# Design review: a minibinder against Clostridium PTS glucose transporter subunit IIA

This site asks a binder to cover nonpolar surface while satisfying the polar groups set into it. On the glucose transporter subunit IIA of the Clostridium phosphotransferase system (PTS), phenylalanine, methionine and aliphatic side chains lie alongside histidines, acidic residues and lysine. Burying nonpolar groups is generally favorable, but polar groups that lose their water need new partners.

Target sequence: MFNIKEIINKILNKSDDVNKTKYTLPVREYGKKQLPIYSPLKGKILELSKVSDQTFSTGCMGDGIAIIPDEGKLFSPVRGKILSIFPTKHAICIQSEDGMEILIHIGIDTVMLKGNGFKTLVNSGDSVEVGTPLLEFDLNLVSNSGYETTTLVIITNSSEYSGIINSKEENMDVSTLLLTILE

Starting binder, 69 residues: EEETEEERRRRRRRERRRRIRRNFRIAAFLLMEIAMMESQGDDGNEELYKEFIKLLEEGIKELKELLKE

Backbone model:
């Protein structure tokens, strides 16, 4: 039973570092509308900066996170609409109801599989909910073909938002909170 | 609250601009994937090029509509 005003004051006054800043700003959760993104996979989180492919790890495609999947079943991270599915079926683009544009890229260099091991369960233009099955993929085929299964969840229009908060959990179940986008 | 015709026109233009940017972002990523395949000696990417062309045509169509307004 904590007084919220006391907590706020404590945060502001705890900024006692020698005049250098009031680092109580800017906190991602600072009064912004919060847009959740739920895990599309069961697996382990990997920070985007640690992904082996520099196209993704440098953030040039947008902010996001990676997941090393435990299972080859992909589910929608948001309520929204399927924008496109690549002909090779390893990448899918989704727009959330709130306008977030999400790229899910299964594996690294997996375009080289030319769709082998991937089965789509939805079509472009379909409406989806959180947890709608999108795609099945063969983890063993991907690995045995010499490709990492690390799957990328990228907000391609992340520059339109003020911040991103990653889940503090290291392991995800399907549809648990993965990211919070700050409007 | 009732949207005026001017406000409706402005909203439609903003939404069109967003669709244009989205289309070209997806197209750019697809082309990058094609380029990676080709750099590794894999050609015959006709289906990927067809999807790339489709995305470009959709984006150009939207851009032409924007210019009419």
């Amino acid at each position: 039973m904590f007084n919220i005003k006391e907590i706020i004051n404590k945060i502001l006054n705890k900024s006692d570092d020698v005049n250098k800043t009031k680092y109580t700003l800017p906190v991602r959760e600072y009064g912004k509308k919060q847009l959740p993104i739920y895990s599309p996979l069961k697996g382990k989180i990997l920070e985007l900066s640690k992904v082996s492919d520099q196209t993704f790890s440098t953030g040039c495609m947008g902010d996001g996170i990676a997941i090393i999947p435990d299972e080859g079943k992909l589910f929608s991270p948001v309520r929204g609409k399927i924008l496109s599915i690549f002909p090779t079926k390893h990448a899918i683009c989704i727009q959330s109801e709130d306008g977030m544009e999400i790229l899910i890229h299964i594996g690294i260099d997996t375009v080289m599989l030319k769709g082998n091991g991937f089965k789509t369960l939805v079509n472009s233009g379909d409406s989806v909910e959180v947890g709608t099955p999108l795609l099945e993929f063969d983890l063993n085929l991907v690995s045995n073909s010499g490709y990492e299964t690390t799957t990328l969840v990228i907000i391609t229009n992340s520059s339109e938002y003020s911040g991103i908060i990653n889940s503090k959990e290291e392991n995800m179940d399907v549809s648990t909170l993965l990211l919070t986008i700050l409007e | 609250e009732e949207e005026t015709e001017e406000e409706r026109r402005r909203r439609r233009r903003r939404e069109r601009r967003r669709r244009i940017r989205r289309n070209f972002r997806i197209a750019a990523f697809l082309l990058m994937e094609i380029a990676m395949m080709e750099s590794q000696g894999d050609d015959g990417n006709e289906e990927l090029y067809k999807e790339f062309i489709k995305l470009l045509e959709e984006g150009i169509k939207e851009l032409k509509e924007l210019l009419k307004e």

Both the structures and the changes in binding were computational predictions, with nothing measured in the lab. A script chose the mutations, and each mutant was compared with its parent, the best design up to that point.

## E47D

The binding prediction for E47D was essentially unchanged relative to the parent. E47, on binder helix 2, only grazed target P87, and the shorter aspartate did the same. The mutation kept the charge and altered a marginal contact, which probably explained the lack of effect. It was not retained.

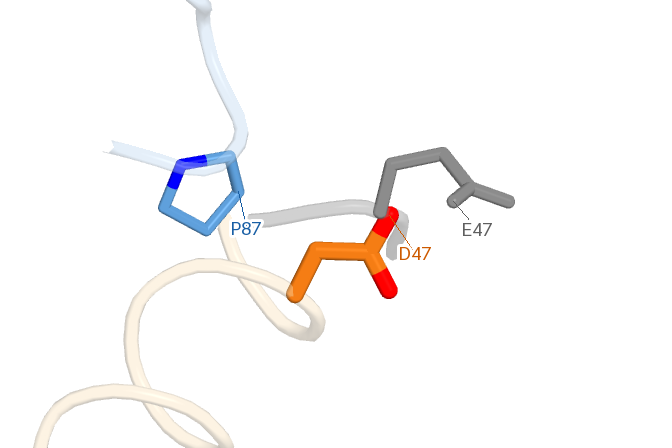
Binder E47D beside target P87, with the old side chain in gray, the new one in orange and the target residue in blue. Throughout, dashed lines are the polar contacts of just the one model drawn; some don't hold up in repeat predictions, and the text doesn't count them.

## M36I+G44D

M36I+G44D was worth a look, because it was predicted to improve binding. On binder helix 1, M36 had rested against target D109 and M112, whereas the branched isoleucine met target V111. In the binder's loop, G44 had no consistent partner, and D44 formed a salt bridge with target K114. Binder F29 also traded target F56 and H105 for T156, while binder E33 added packing against target F86 and H90.

The new charge pair and the altered packing were both plausible causes, but neither mutation was tested alone. This mutant became the parent.

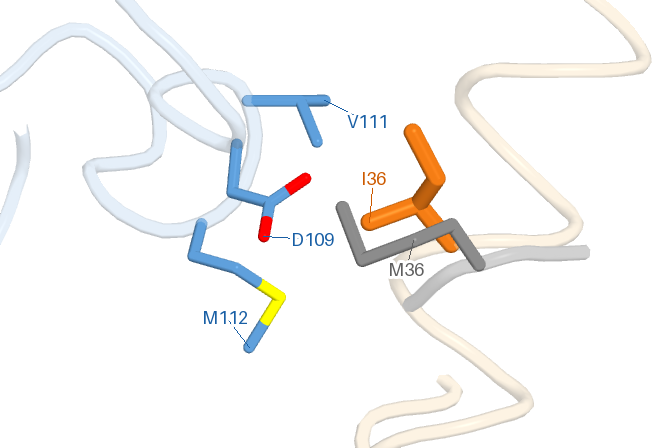
Binder M36I with target D109, V111 and M112.

## E33D+L55F

Once E33D+L55F was introduced, the predicted interaction strengthened. On binder helix 1, D33 preserved the glutamate's hydrogen bonds to target H90 and H105 and its contact with V111, while giving up packing against F86 and H90. On helix 2, F55 reached target S84, where L55 had made no lasting contact. Binder E51 gained a hydrogen bond to that serine, binder I36 picked up target D109, and binder F29 lost target F86.

A shorter carboxylate could evidently still reach the histidines, and the larger ring may have helped seat helix 2. Their contributions could not be separated, and both mutations were carried forward.

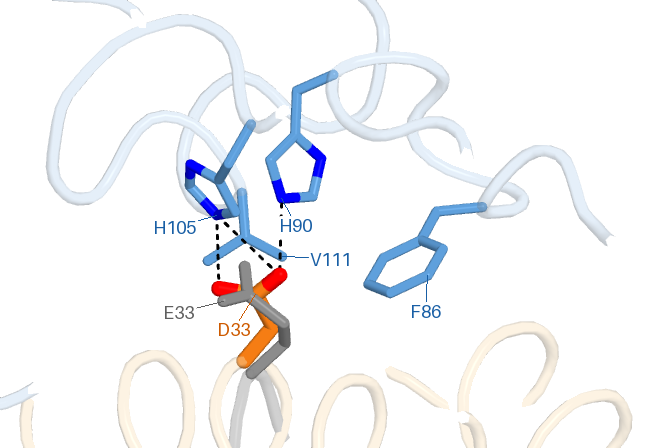
Binder E33D with target F86, H90, H105 and V111.

## R18K+E58K

For R18K+E58K, computed binding was about level with the parent. R18, on binder helix 1, had brushed target E101, and lysine lightly touched E101 and E160 without forming a salt bridge. Position 58, on helix 2, engaged the target with neither charge. Both sites seemed too peripheral to matter, and the parent was kept.

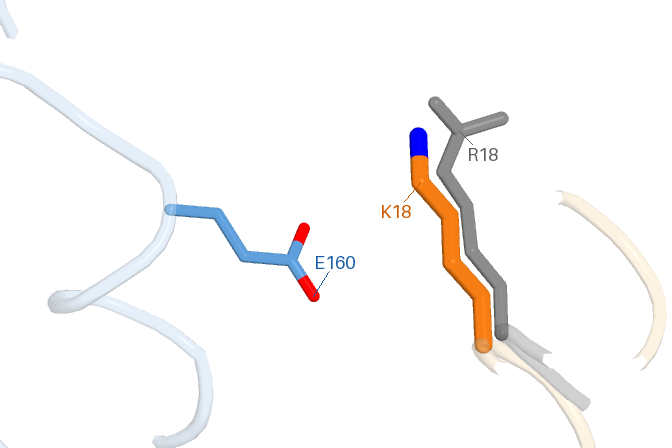
Binder R18K near target E160.

## I36K

I36K merited a look, because it hardly moved predicted binding. The isoleucine on binder helix 1 lay against target D109, V111 and M112. Lysine kept D109 and V111, lost M112 and added a salt bridge to D109. The cost of desolvating the charges, or the lost nonpolar contact, may have offset the new pairing. I36 stayed.

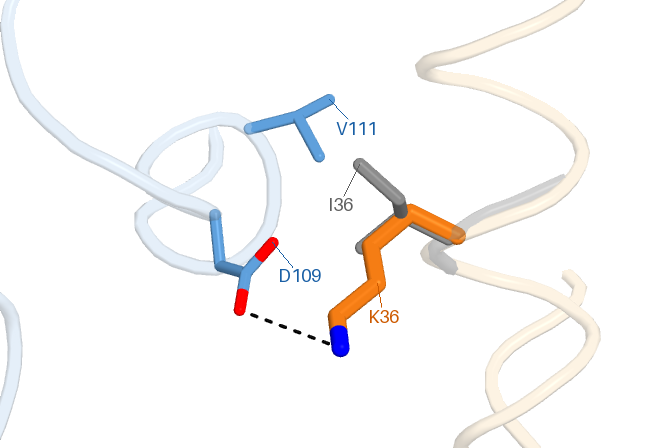
Binder I36K with target D109 and V111, the old binder superimposed on the new pose.

## R22L+R25A

With R22L+R25A in place, the modelled interaction weakened. On binder helix 1, L22 still lay against target L83 and E101 but could not make the arginine's hydrogen bond to Q95. Binder R25 had formed a salt bridge with target E101, donated a hydrogen bond to the T156 backbone and packed against T156 and N157. Alanine merely skimmed target L12 and T156. Binder I26 lost target L83, although binder F29 gained target F56 and F86.

Losing the arginines' polar contacts was the likely cause, though this mutant could not apportion the blame. It was discarded.

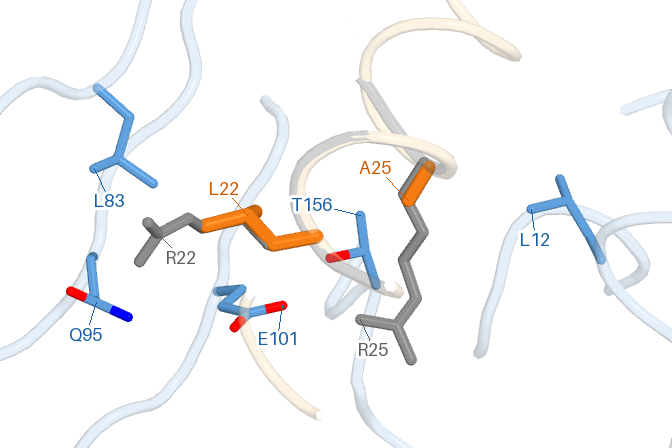
Binder R22L+R25A with target L12, L83, Q95, E101 and T156, the old binder superimposed on the new pose.

## F52A

The prediction for F52A was no clear change from the parent. Neither side chain at this position on binder helix 2 held a contact with the target, and the only gain was between binder F29 and target F86. The ring appeared dispensable for the modelled interface, which did not establish that it was dispensable for folding. F52 was kept.

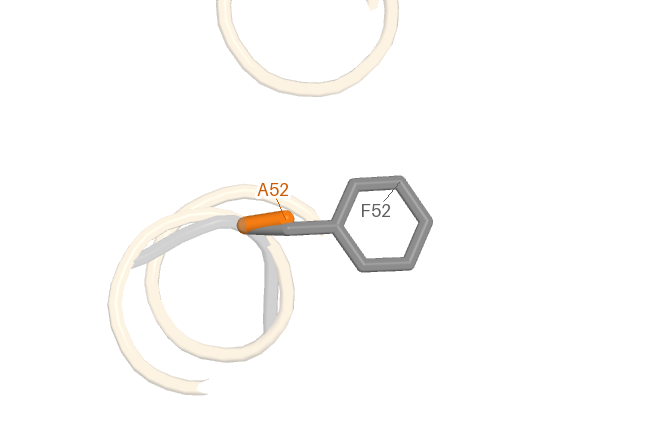
Binder F52A, with no target residue close enough to draw.

## R18K

R18K was of interest on its own, because it left computed binding about where it was. Arginine and lysine on binder helix 1 each made only glancing contact with target E101. As with R18K+E58K, either cation seemed acceptable at this edge of the site, and the parent stood.

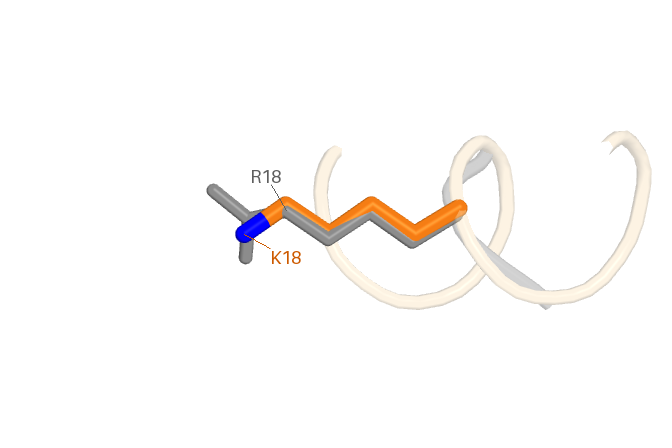
Binder R18K, with no target residue near enough to be shown.

## R18K+R22M

Once R18K+R22M was introduced, the predicted interaction persisted much as before. Binder K18 only grazed target E101 and E160. Binder M22 retained the packing against target L83 and E101 but lost the hydrogen bond to Q95, while binder F29 gained target F86.

The Q95 bond therefore looked expendable, at least with a long side chain at position 22. That cast suspicion on R25A in the earlier R22L+R25A mutant, although leucine and methionine need not behave alike. Neither mutation was adopted.

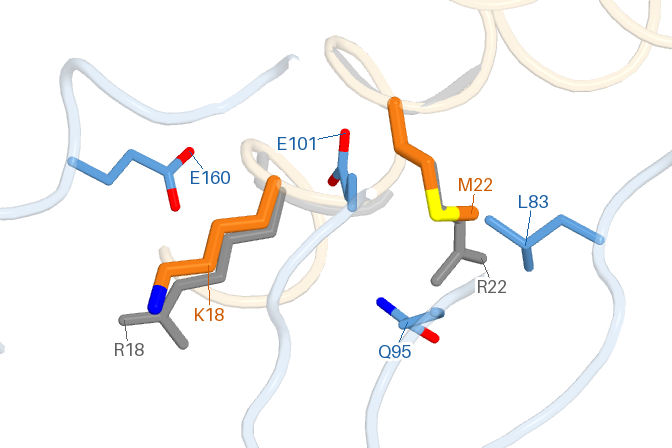
Binder R18K+R22M with target L83, Q95, E101 and E160.

## F29A

For F29A, predicted binding improved relative to the parent. F29, on binder helix 1, had packed against target M61, L103 and T156. Alanine made only light contact with target M61, F86 and L103, and binder D33 gained packing against target H90.

The contacts did not readily explain why removing a ring from a nonpolar patch helped. One possibility was that phenylalanine crowded the site, and that a small, helix-favoring residue let its neighbors settle better. This mutant became the parent.

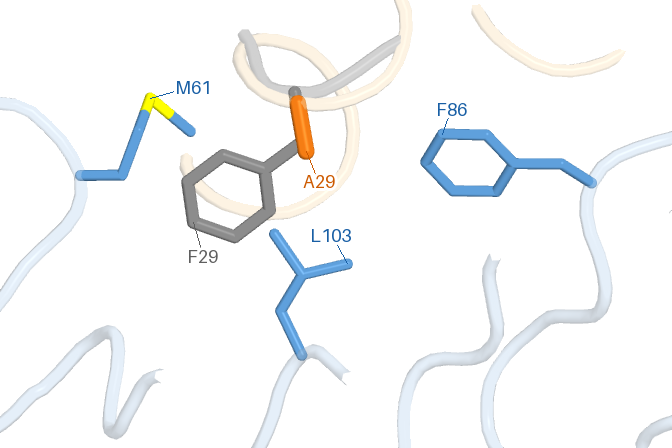
Binder F29A with target M61, F86 and L103, the old binder superimposed on the new pose.

## R25L+L56Q

R25L+L56Q deserved attention, because it was predicted to impair binding severely. In the parent, R25 on helix 1 formed salt bridges with target E101 and E160, hydrogen-bonded to the T156 backbone and lay along L12, T156 and N157. Leucine kept only the packing against T156. Binder M32 lost target M61, while binder A29 settled against target F86.

Position 56, on helix 2, had no stable target contact before or after. Removing a cation from between acidic partners was the more direct explanation, but glutamine might also have disturbed the binder's own packing. The mutant was dropped.

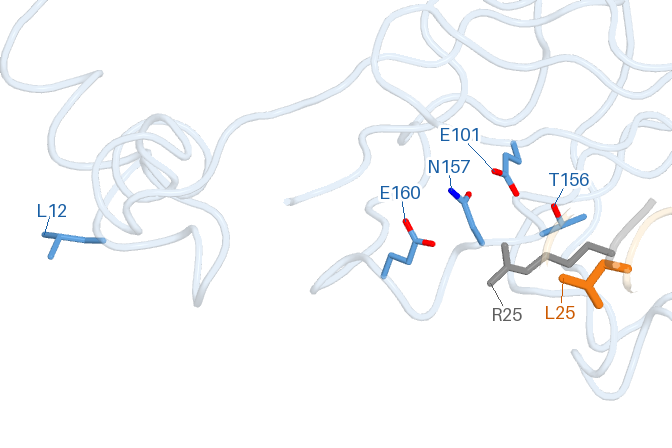
Binder R25L with target L12, E101, T156, N157 and E160.

## F24Y+L30I

After F24Y+L30I was introduced, the modelled interaction held about steady. On binder helix 1, neither aromatic residue at position 24 had a regular target partner, and I30 covered target F86 as leucine had. Binder L48 lost target P87 at no evident net cost. Either aliphatic shape appeared to suit F86, and the parent was retained.

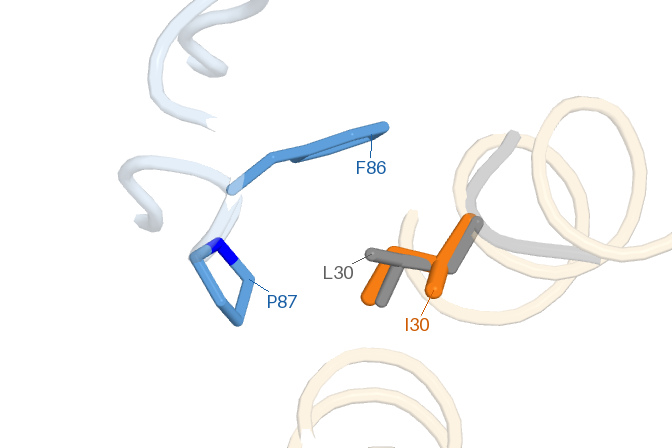
Binder L30I with target F86 and P87.

## I20V+L48M

The computed outcome for I20V+L48M was binding similar to the parent's. Valine on binder helix 1 gave up a faint contact with target I11. On helix 2, methionine kept the leucine's contacts with target P87 and T88 and extended to F86. Broader coverage of this loop brought no clear benefit in this pairing, so neither mutation went forward.

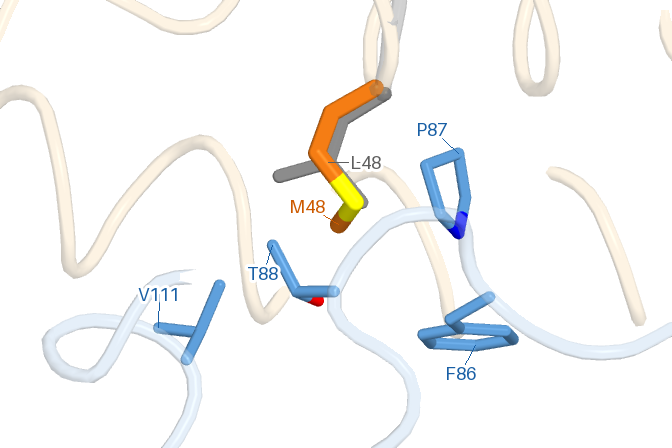
Binder L48M with target F86, P87, T88 and V111.

## L30I+I60D

L30I+I60D was worth noting, because it did little to predicted binding. Binder I30 again rested on target F86. On helix 2, D60 formed a salt bridge with target K14, where isoleucine had no persistent contact. Meanwhile, binder R25 lost its hydrogen bond to the target T156 backbone, and binder L48 lost target P87. Gains and losses may have cancelled, or each may have been minor. The parent remained.

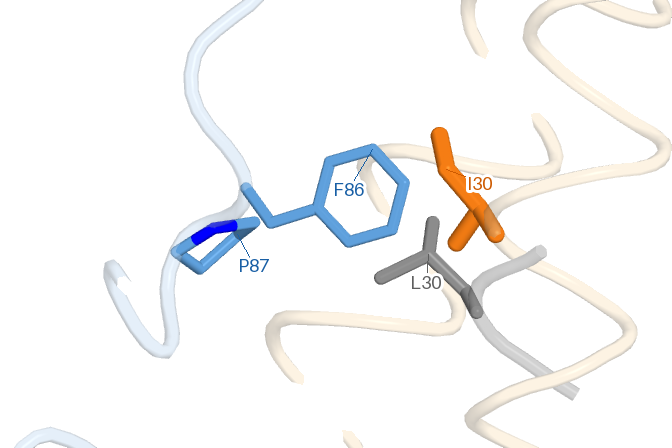
Binder L30I beside target F86 and P87.

## R22W+A29P

Once R22W+A29P was introduced, the predicted interaction weakened sharply. Binder W22 packed against target Q95 and E101 but lost the arginine's L83 contact and Q95 hydrogen bond. Binder P29 made fuller contact than alanine with target M61, F86 and L103, yet binder R25 lost its bond to the target T156 backbone.

Proline lacks a backbone amide hydrogen and could have distorted helix 1, while the bulky tryptophan could have fitted poorly. Neither effect was isolated, and the mutant was set aside.

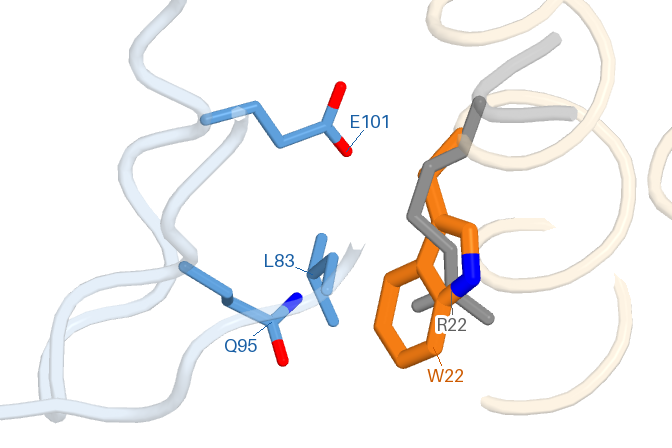
Binder R22W with target L83, Q95 and E101.

## R25S+A29Y

For R25S+A29Y, computed binding weakened relative to the parent. Serine on binder helix 1 lost all of the arginine's contacts, including the salt bridges to target E101 and E160. Binder Y29 packed against target M61, F86, L103 and T156 and hydrogen-bonded to the M61 backbone, while binder R18 took up a salt bridge with target E160.

These additions may have failed to replace R25, or tyrosine may itself have crowded position 29. The parent was kept.

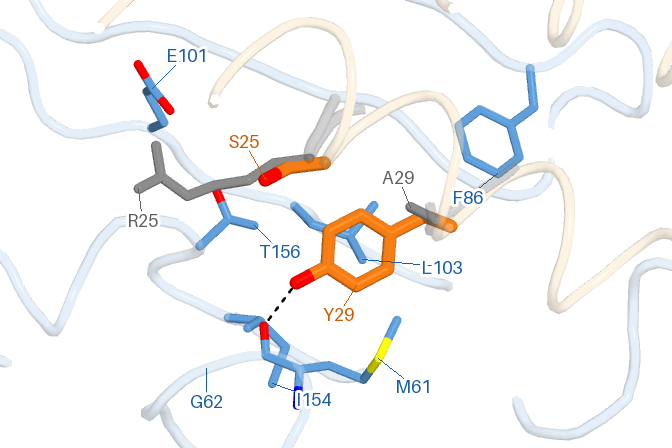
Binder R25S+A29Y with target residues including M61, F86, E101, L103 and T156.

## F24M

F24M was worth a look, because it left expected binding essentially unchanged. Neither side chain on binder helix 1 made a sustained contact with the target. Together with F24Y+L30I, this suggested that position 24 tolerated several bulky residues. The mutation was not retained.

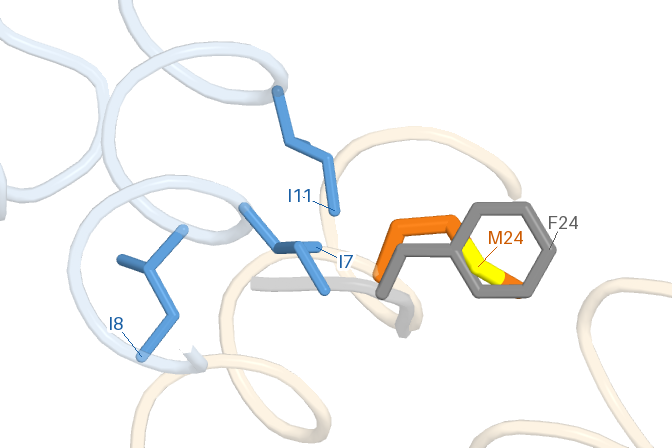
Binder F24M near target I7, I8 and I11.

## The resulting design

The best design carried F29A+E33D+M36I+G44D+L55F. It was predicted to bind far better than the starting binder, and its interface was modelled with confidence.

Final sequence: EEETEEERRRRRRRERRRRIRRNFRIAAALLMDIAIMESQGDDDNEELYKEFIKFLEEGIKELKELLKE

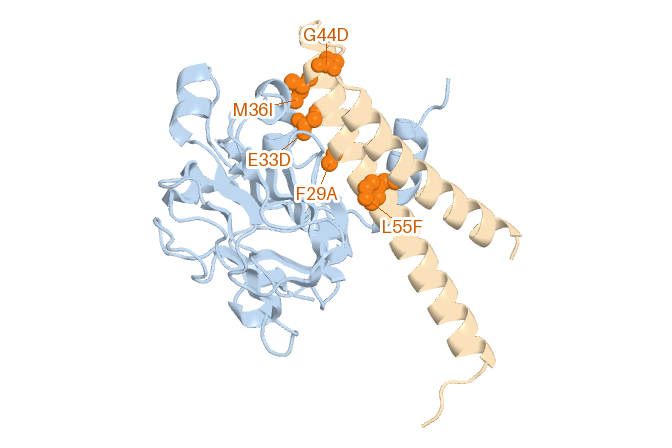
The final complex, with the target in pale blue, the binder in pale orange and the side chains that differ from the start as orange spheres.

## What the predictions favored

On binder helix 1, the predictions favored arginine at position 25, facing target E101, E160 and the T156 backbone. Every mutant that replaced it had weaker predicted binding, although each carried a second mutation. Alanine was preferred to phenylalanine at binder position 29, the only gain traced to a single mutation. A carboxylate at position 33 paired with target H90 and H105, though only acidic residues were tried there.

Nonpolar packing surrounded these positions: binder I26 on target L83 and C93, leucine or isoleucine at binder position 30 on target F86, binder M32 on target T55, F56 and M61, and binder I36 and M37 around target V111. In the binder's loop, D42 and D44 complemented target K114. On helix 2, binder L48 covered target P87 and T88, while binder E51 and F55 met target S84. The support for I36 with D44, and for D33 with F55, applied to each pair as a whole.

The predictions argued against giving up binder R25, restoring phenylalanine at position 29, or combining proline there with tryptophan at 22. The substitutions tried at binder positions 18, 24, 47, 52 and 58 offered little, and new salt bridges from 36 or 60 brought no net gain. Overall, the models favored a binder that met the target's acids with arginine and its histidines and K114 with carboxylates, while keeping a small side chain opposite target M61, F86 and L103.